# Minibinder design review: bacterial reactive intermediate/imine deaminase

The starting design is a 79-residue minibinder that rests its third helix and the preceding loop against a largely helical face of a bacterial reactive intermediate/imine deaminase. All structures and binding effects described here are computed, not measured.

Target sequence: MTTIEHLNSGKILPSTLPFSEAVKVGDTIYLSGQIGNIPGLLTLREGGIAAETGQMMENIRTSLEAHGCTMADLVKCTVFLRDMAEWASFNEVYQTYFEKGRYPARSALGSSGLAFDARVEMECIAVSPPR

Starting design: NPEKEAEAAYREVIDILKRRGLSEEEAQEAFSRILSKRTKGGPIPPKAQPLLLMFEAERRGISAAELGRELIEDWEAEQ

The two are predicted to dock like this:
């Protein structure tokens, strides 16, 4: 029987929003899309795409750790950019969060807009490690 | 202003390494290697180095200047 757990750490966004921070199905964790907001606030980190990417990646790290995972447990990332011209600058920060040769699978695509006028949003799938 | 503090701390680290005989490029490579070891991440391009210093200092709950001093100590231990 496959278990389903709705997980909410409360560390990044308020738990009053109409989505879970993550949903765990067996050993697989589906994270909601995250943006570069300052944890606990709906204010984006200032400094353009580089700052928003860094904050977003730190928010994802915090969410993973709250649910027993690390960045190394990510297997798939889907990236939404407000402006595809910022793809290279996004990558410069994104790549620093993974060991070379151990990147998760990824799609990256442009969007017409993102919540709170964010420059970037990323949703992730992780696989929980054996105990 | 944490971004300005991180930029200042970063420049101080690079300047100290240059006074120890490294070129600007060599100092940036050393900074990237030392910080990446702590974060278990990949190489950090020079223009992202102040930003990653800021985020790591925030995660540690210490100032960027304090983290900068720790990175210099890590580098010295490698010599």
């Amino acid at each position: 029987m496959t278990t389903i757990e709705h997980l909410n750490s409360g560390k990044i966004l308020p738990s009053t929003l109409p989505f879970s921070e993550a949903v765990k199905v067996g050993d697989t964790i589906y994270l909601s899309g995250q943006i570069g907001n300052i944890p606990g606030l709906l204010t984006l980190r200032e400094g353009g795409i580089a700052a928003e990417t860094g904050q977003m990646m730190e928010n994802i790290r915090t969410s993973l750790e709250a649910h027993g995972c690390t960045m190394a447990d990510l297997v798939k990332c889907t990236v939404f950019l407000r402006d595809m011209a910022e793809w290279a600058s996004f990558n410069e920060v994104y790549q620093t969060y993974f060991e070379k040769g151990r990147y998760p699978a990824r799609s990256a695509l442009g969007s017409s807009g993102l919540a709170f006028d964010a420059r970037v949003e990323m949703e992730c799938i992780a696989v929980s490690p054996p105990r | 202003n944490p971004e300005k503090e991180a930029e200042a701390a970063y420049r101080e680290v690079i300047d100290i390494l240059k006074r120890r005989g490294l070129s600007e490029e060599e100092a940036q490579e050393a900074f990237s290697r030392i910080l990446s070891k702590r974060t278990k991440g990949g190489p950090i391009p020079p223009k992202a180095q102040p930003l990653l210093l800021m985020f790591e200092a925030e995660r540690r709950g210490i100032s960027a200047a304090e983290l900068g001093r720790e990175l210099i100590e890590d580098w010295e231990a490698e010599q």

Target residues are always labelled as such; all others are the binder's. In the loop, Gly42 forms backbone hydrogen bonds with target Thr96 and Phe98. Along the helix, Leu51, Leu52 and Phe55 supply nonpolar packing, while Lys47 and Glu58 form salt bridges with target Glu92 and Arg45, respectively. Each candidate is made from and compared with the baseline, the best design so far.

1. With leucine in place of Ala48, asparagine in place of Phe55 and alanine in place of Arg59, the candidate greatly underperforms in silico. No reliable bound structure emerges. Losing the ring that covers target Gly54, Gln55 and Glu58 is a plausible cause, though the edits cannot be separated.

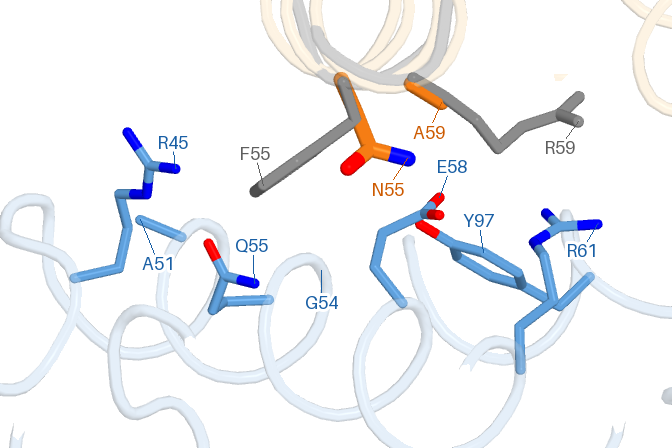
Asparagine at 55 and alanine at 59, overlaid on the baseline pose near target Gln55, Glu58 and Arg61, with old side chains gray, new ones orange and target residues blue. The close-ups each come from a single predicted structure, whose polar contacts are dashed; a bond that most other predictions lack is treated as absent in the text.

2. Methionine in place of Ala48 is expected to give a much weaker binder. Alanine only grazes target Val93. A longer side chain might crowd this spot, but the candidate's placement is too uncertain to tell.

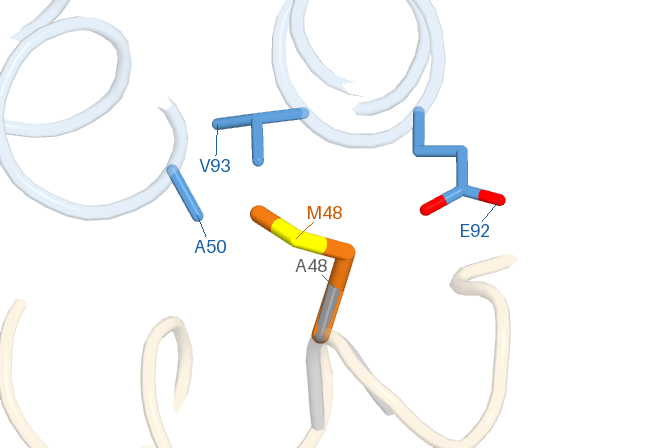
Methionine at 48, overlaid on the baseline pose near target Glu92 and Val93.

3. Glycine in place of Glu3 underperforms badly in silico. The glutamate merely brushes target Arg45 and Glu46, so contacts do not explain the loss of a dependable pose. Glycine's flexibility may loosen the first helix.

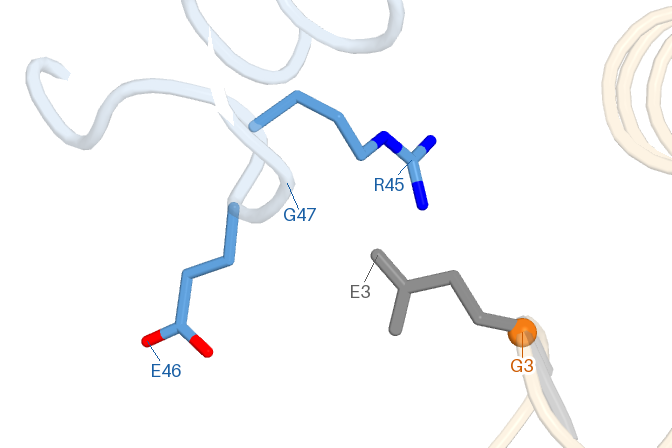
Glycine at 3, overlaid on the baseline pose near target Arg45 and Glu46.

4. Glutamine in place of Ile44, methionine in place of Phe55 and glycine in place of Arg59 yield a much weaker predicted binder. Its docking is unresolved. Disturbed packing on target Thr96, the missing aromatic ring and a glycine within the helix could each contribute.

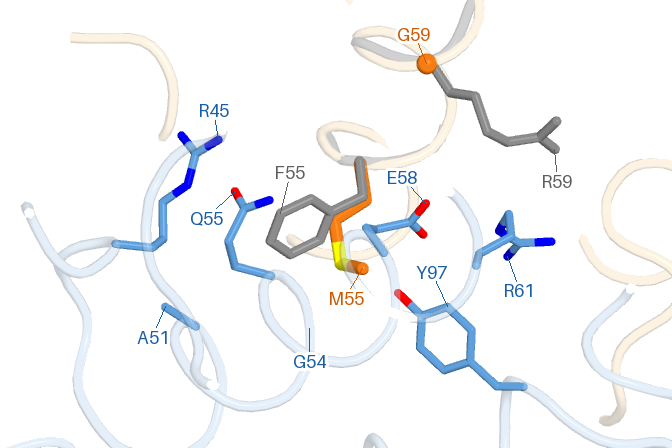
Methionine at 55 and glycine at 59, overlaid on the baseline pose near target Gln55 and Arg61.

5. With tyrosine in place of Pro43, the candidate is expected to be a stronger binder and becomes the baseline. Either residue only skims target Gln95 and Thr96. However, Pro45 now packs against target Gln95 and Leu51 against target Val93, suggesting that the edit helps indirectly, by letting the loop and helix settle differently.

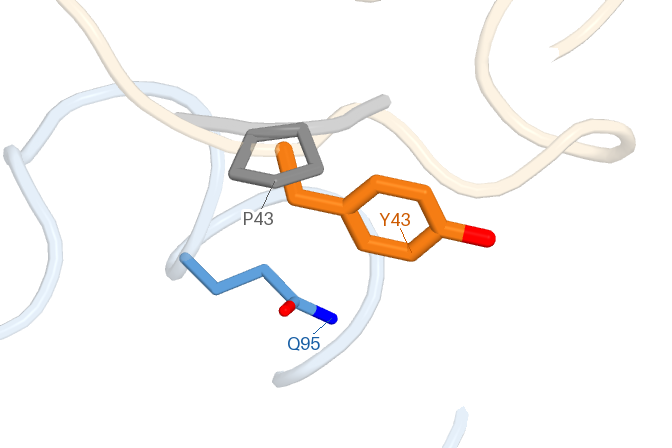
Tyrosine at 43 beside target Gln95.

6. Valine in place of Gly41, with tyrosine in place of both Glu58 and Arg59, greatly underperforms in silico. No credible complex results. The salt bridge to target Arg45 is no longer possible, and valine may strain the loop beside target Thr96 through Glu99.

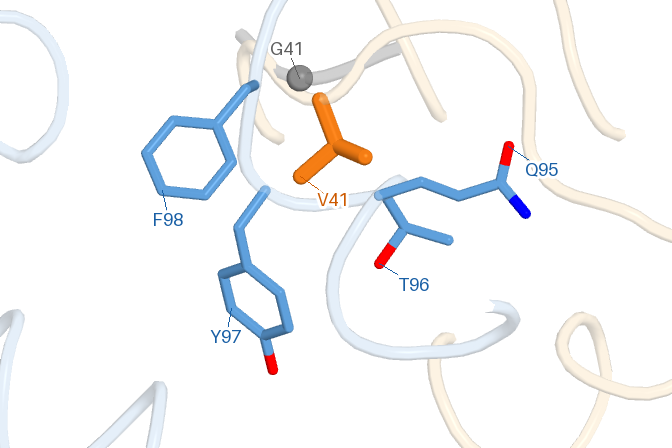
Valine at 41, overlaid on the baseline pose near target Thr96 and Phe98.

7. Asparagine in place of Leu51 is predicted to make a far weaker binder. Leucine sits against target Ala50, Ala51 and Val93, whereas this candidate finds no clear placement. A polar amide probably suits that nonpolar patch poorly.

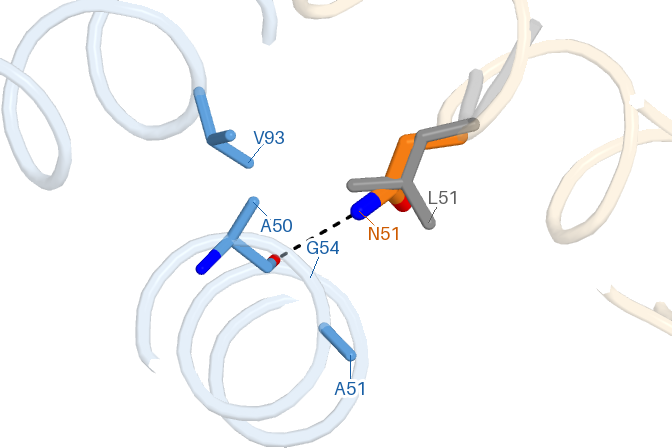
Asparagine at 51 with target Ala50, Ala51 and Val93.

8. This candidate has aspartate in place of Gly42, tryptophan in place of Phe55 and glutamate in place of Arg59, and it underperforms severely in silico. Its bound geometry is uncertain. Aspartate may distort the hydrogen-bonded loop, tryptophan may be too bulky, and glutamate may trade repulsion from target Arg61 for repulsion from target Glu58.

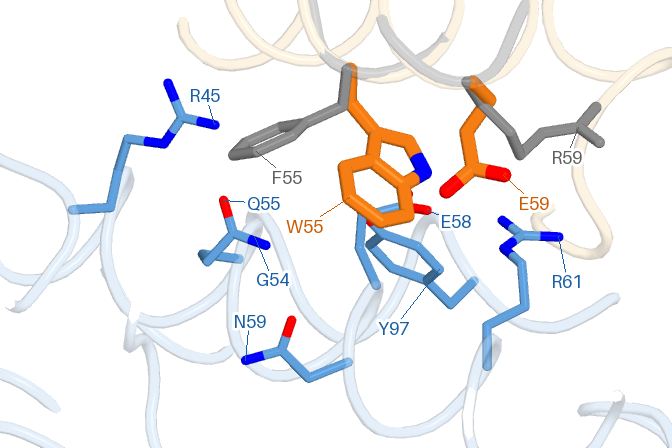
Tryptophan at 55 and glutamate at 59, overlaid on the baseline pose near target Glu58 and Arg61.

9. Asparagine in place of Glu3, leucine in place of Ala48 and methionine in place of Leu52 are expected to give a weaker binder. Position 3 stays peripheral, and Leu48 gains packing on target Glu92 and Val93. But Met52 gives up packing on target Thr96, Pro45 on target Glu92 and Gln95, and Leu51 on target Val93. These losses appear to outweigh the gain.

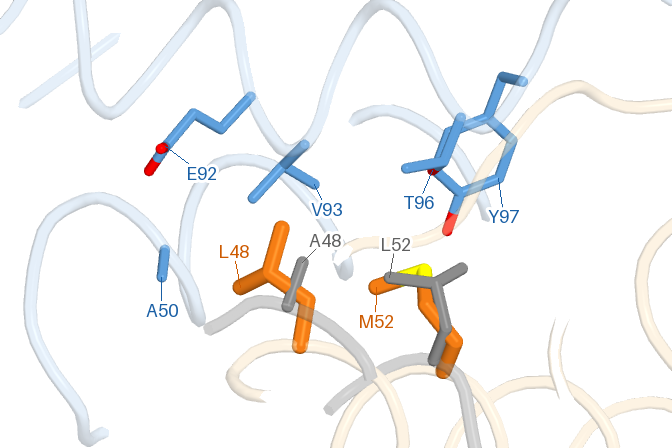
Methionine at 52 and leucine at 48 with target Glu92, Val93 and Tyr97.

10. In silico, phenylalanine in place of Glu58 underperforms by a wide margin. No trustworthy pose remains, probably because a neutral ring cannot replace the salt bridge to target Arg45.

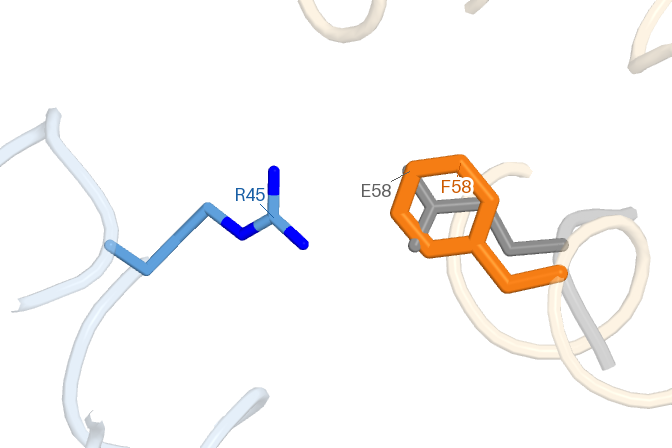
Phenylalanine at 58 beside target Arg45.

11. With glutamine in place of Glu58, the candidate is expected to be a much weaker binder. Glutamine keeps roughly the same shape without the charge, and the salt bridge to target Arg45 dwindles to a glancing contact. This close comparison points to the negative charge as what matters.

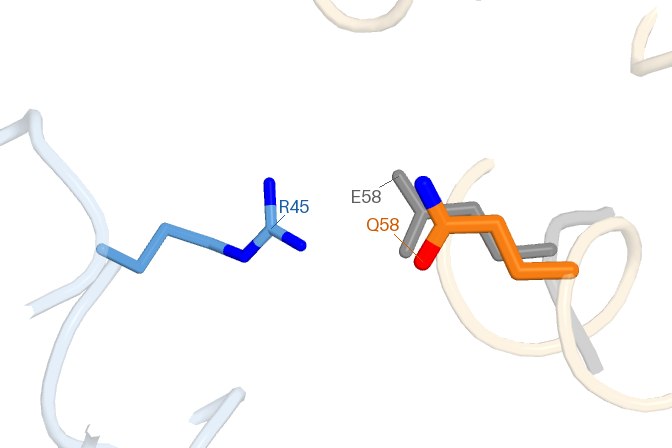
Glutamine at 58 beside target Arg45.

12. Threonine in place of Gly41, tyrosine in place of Pro45 and valine in place of Leu51 together underperform heavily in silico. The complex is poorly defined. The loop loses both a flexible glycine and the proline lying against target Glu92 and Gln95, while valine may be too short for leucine's patch.

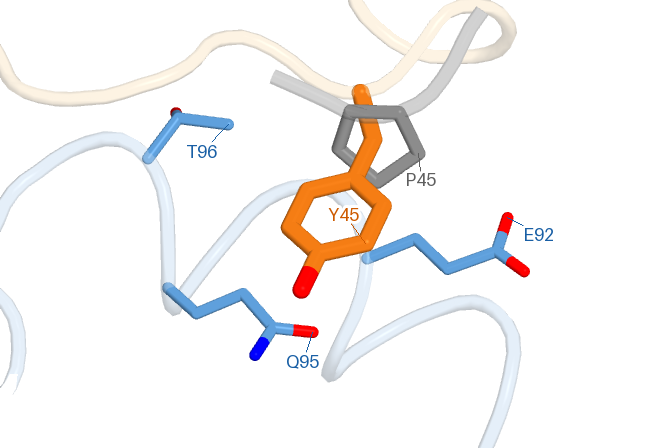
Tyrosine at 45 with target Glu92, Gln95 and Thr96.

13. Valine in place of Ile44, isoleucine in place of Leu51 and leucine in place of Phe55 make a far weaker predicted binder. All three packing positions stay hydrophobic, yet no convincing pose survives. Shape therefore seems to matter at one or more of them.

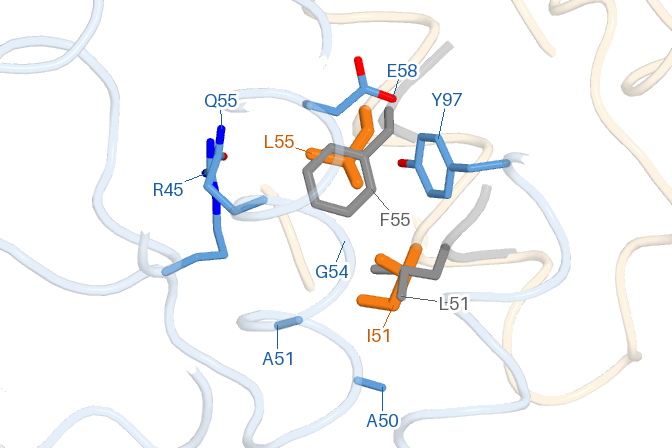
Leucine at 55 and isoleucine at 51 with target Ala50, Ala51 and Gly54.

14. Phenylalanine in place of Leu51 greatly underperforms in silico. The candidate cannot be placed reliably, and the ring may be too large for the space at target Ala50, Ala51 and Val93. Taken with the asparagine result, this suggests that both leucine's shape and its nonpolar character count.

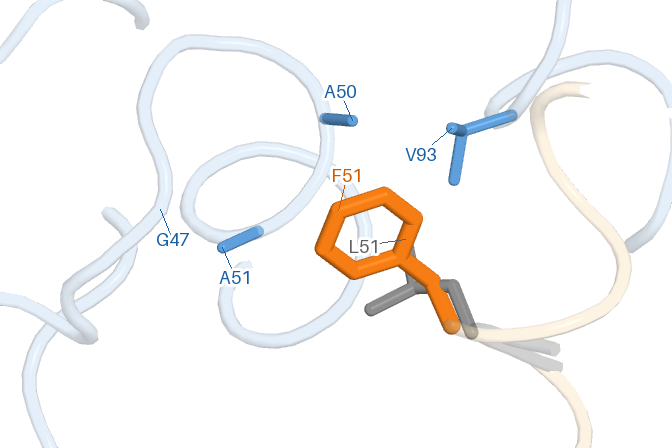
Phenylalanine at 51 with target Ala50, Ala51 and Val93.

15. Arginine in place of Leu52 outperforms the baseline in silico and is carried forward. It preserves packing on target Thr96 and Tyr97 and adds a hydrogen bond to that threonine, despite approaching the like-charged target Arg61. Glu56 gains a salt bridge to target Arg61 while nearing target Glu58, whose backbone now accepts a hydrogen bond from Arg59. These gains may offset the like charges and the loss of Pro45's packing on target Glu92.

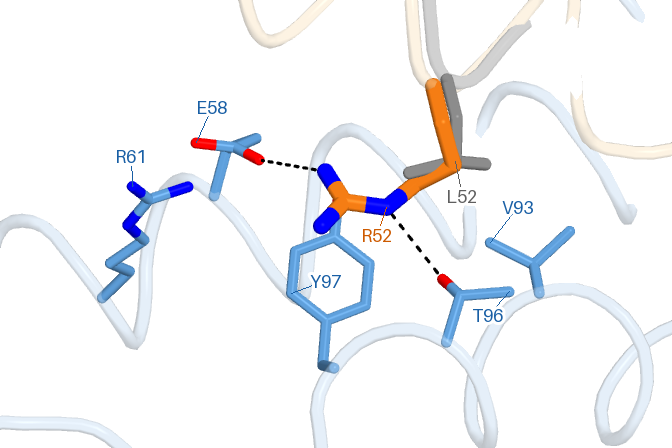
Arginine at 52 with target Arg61, Thr96 and Tyr97.

16. With isoleucine in place of Arg52, predicted binding is about the same, so arginine stays. Packing on target Thr96 and Tyr97 persists while the polar contacts that came with arginine disappear. In exchange, Thr39 gains a backbone hydrogen bond to target Arg61, and Pro45 returns to target Glu92. Positive charge at 52 thus appears optional.

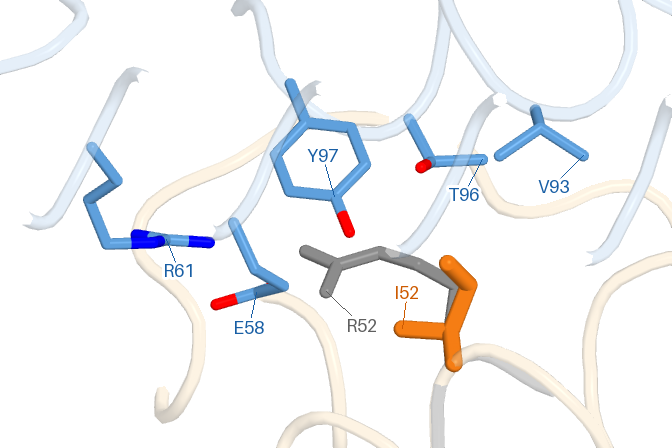
Isoleucine at 52 with target Arg61, Thr96 and Tyr97.

17. Alanine in place of Ile34, serine in place of Thr39 and glutamate in place of Ala65 are expected to give a stronger binder, and all three join the baseline. Positions 34 and 65 make no lasting target contact before or after. Ser39 just reaches target Arg61, and Pro45 regains packing on target Glu92. These small shifts neither fully explain the gain nor single out an edit.

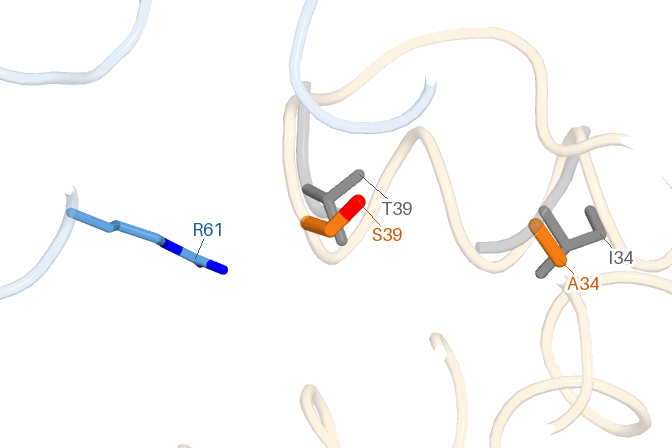
Serine at 39 and alanine at 34, shown with target Arg61.

18. Carrying alanine in place of Gly42, phenylalanine in place of Leu51 and tyrosine in place of Phe55, the candidate underperforms sharply in silico. It has no well-defined binding mode. Phenylalanine at 51 is damaging alone in candidate 14 and may suffice here, leaving the effects of the other edits unknown.

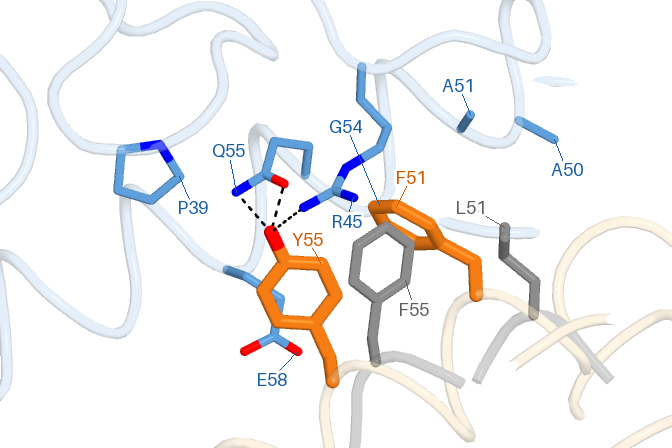
Tyrosine at 55 and phenylalanine at 51 with target Arg45, Ala51 and Gln55.

19. Methionine in place of Glu3, valine in place of Gly41 and tyrosine in place of Glu58 are predicted to produce a much weaker binder. Its position on the target is unresolved. Glu3 and Gly41 make only light contacts, and removing the charge opposite target Arg45 could account for the result by itself.

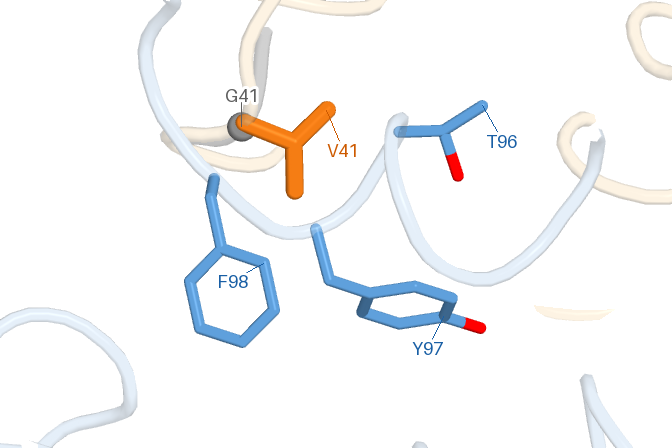
Valine at 41, overlaid on the baseline pose near target Thr96, Tyr97 and Phe98.

The best design is candidate 17, which differs from the start by Ala34, Ser39, Tyr43, Arg52 and Glu65. It is expected to be a far stronger binder than the starting design, and its interface is modelled with confidence.

Final design: NPEKEAEAAYREVIDILKRRGLSEEEAQEAFSRALSKRSKGGYIPPKAQPLRLMFEAERRGISAEELGRELIEDWEAEQ

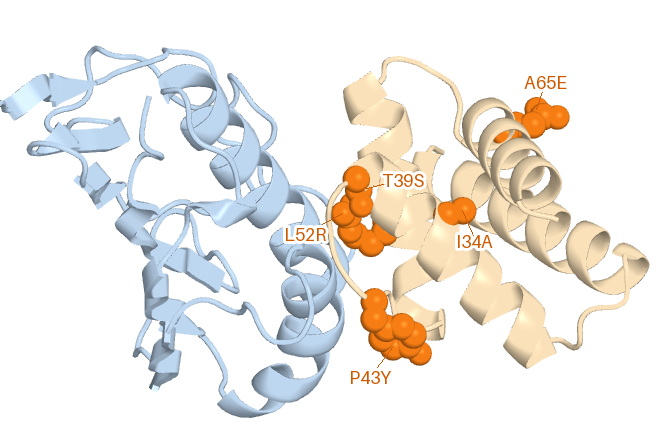
The final complex, with the target pale blue, the binder pale orange and side chains that differ from the start as orange spheres.

Against this target, the predictions favor a closely fitted nonpolar center bordered by charge pairs. They prefer leucine at 51 on target Ala50, Ala51 and Val93, and a negative charge at 58 facing target Arg45; single edits support both. They also favor keeping Phe55 across target Arg45, Gly54, Gln55 and Glu58, along with the loop in which Gly42 bonds to the target backbone and Ile44 and Pro45 pack beside it, although those positions are edited only in combination.

Position 52 does similarly well with arginine or isoleucine against target Thr96 and Tyr97. In the final model, Arg52 pairs with target Glu58, Glu56 with target Arg61, and Arg59 with target Glu58 and Glu65, so a nearby like charge is not reason enough to remove a residue. The predictions disfavor a polar or aromatic side chain at 51, a neutral one at 58, added bulk at 48 and glycine at 3. The computed gains come from edits around the central contacts that leave those contacts intact.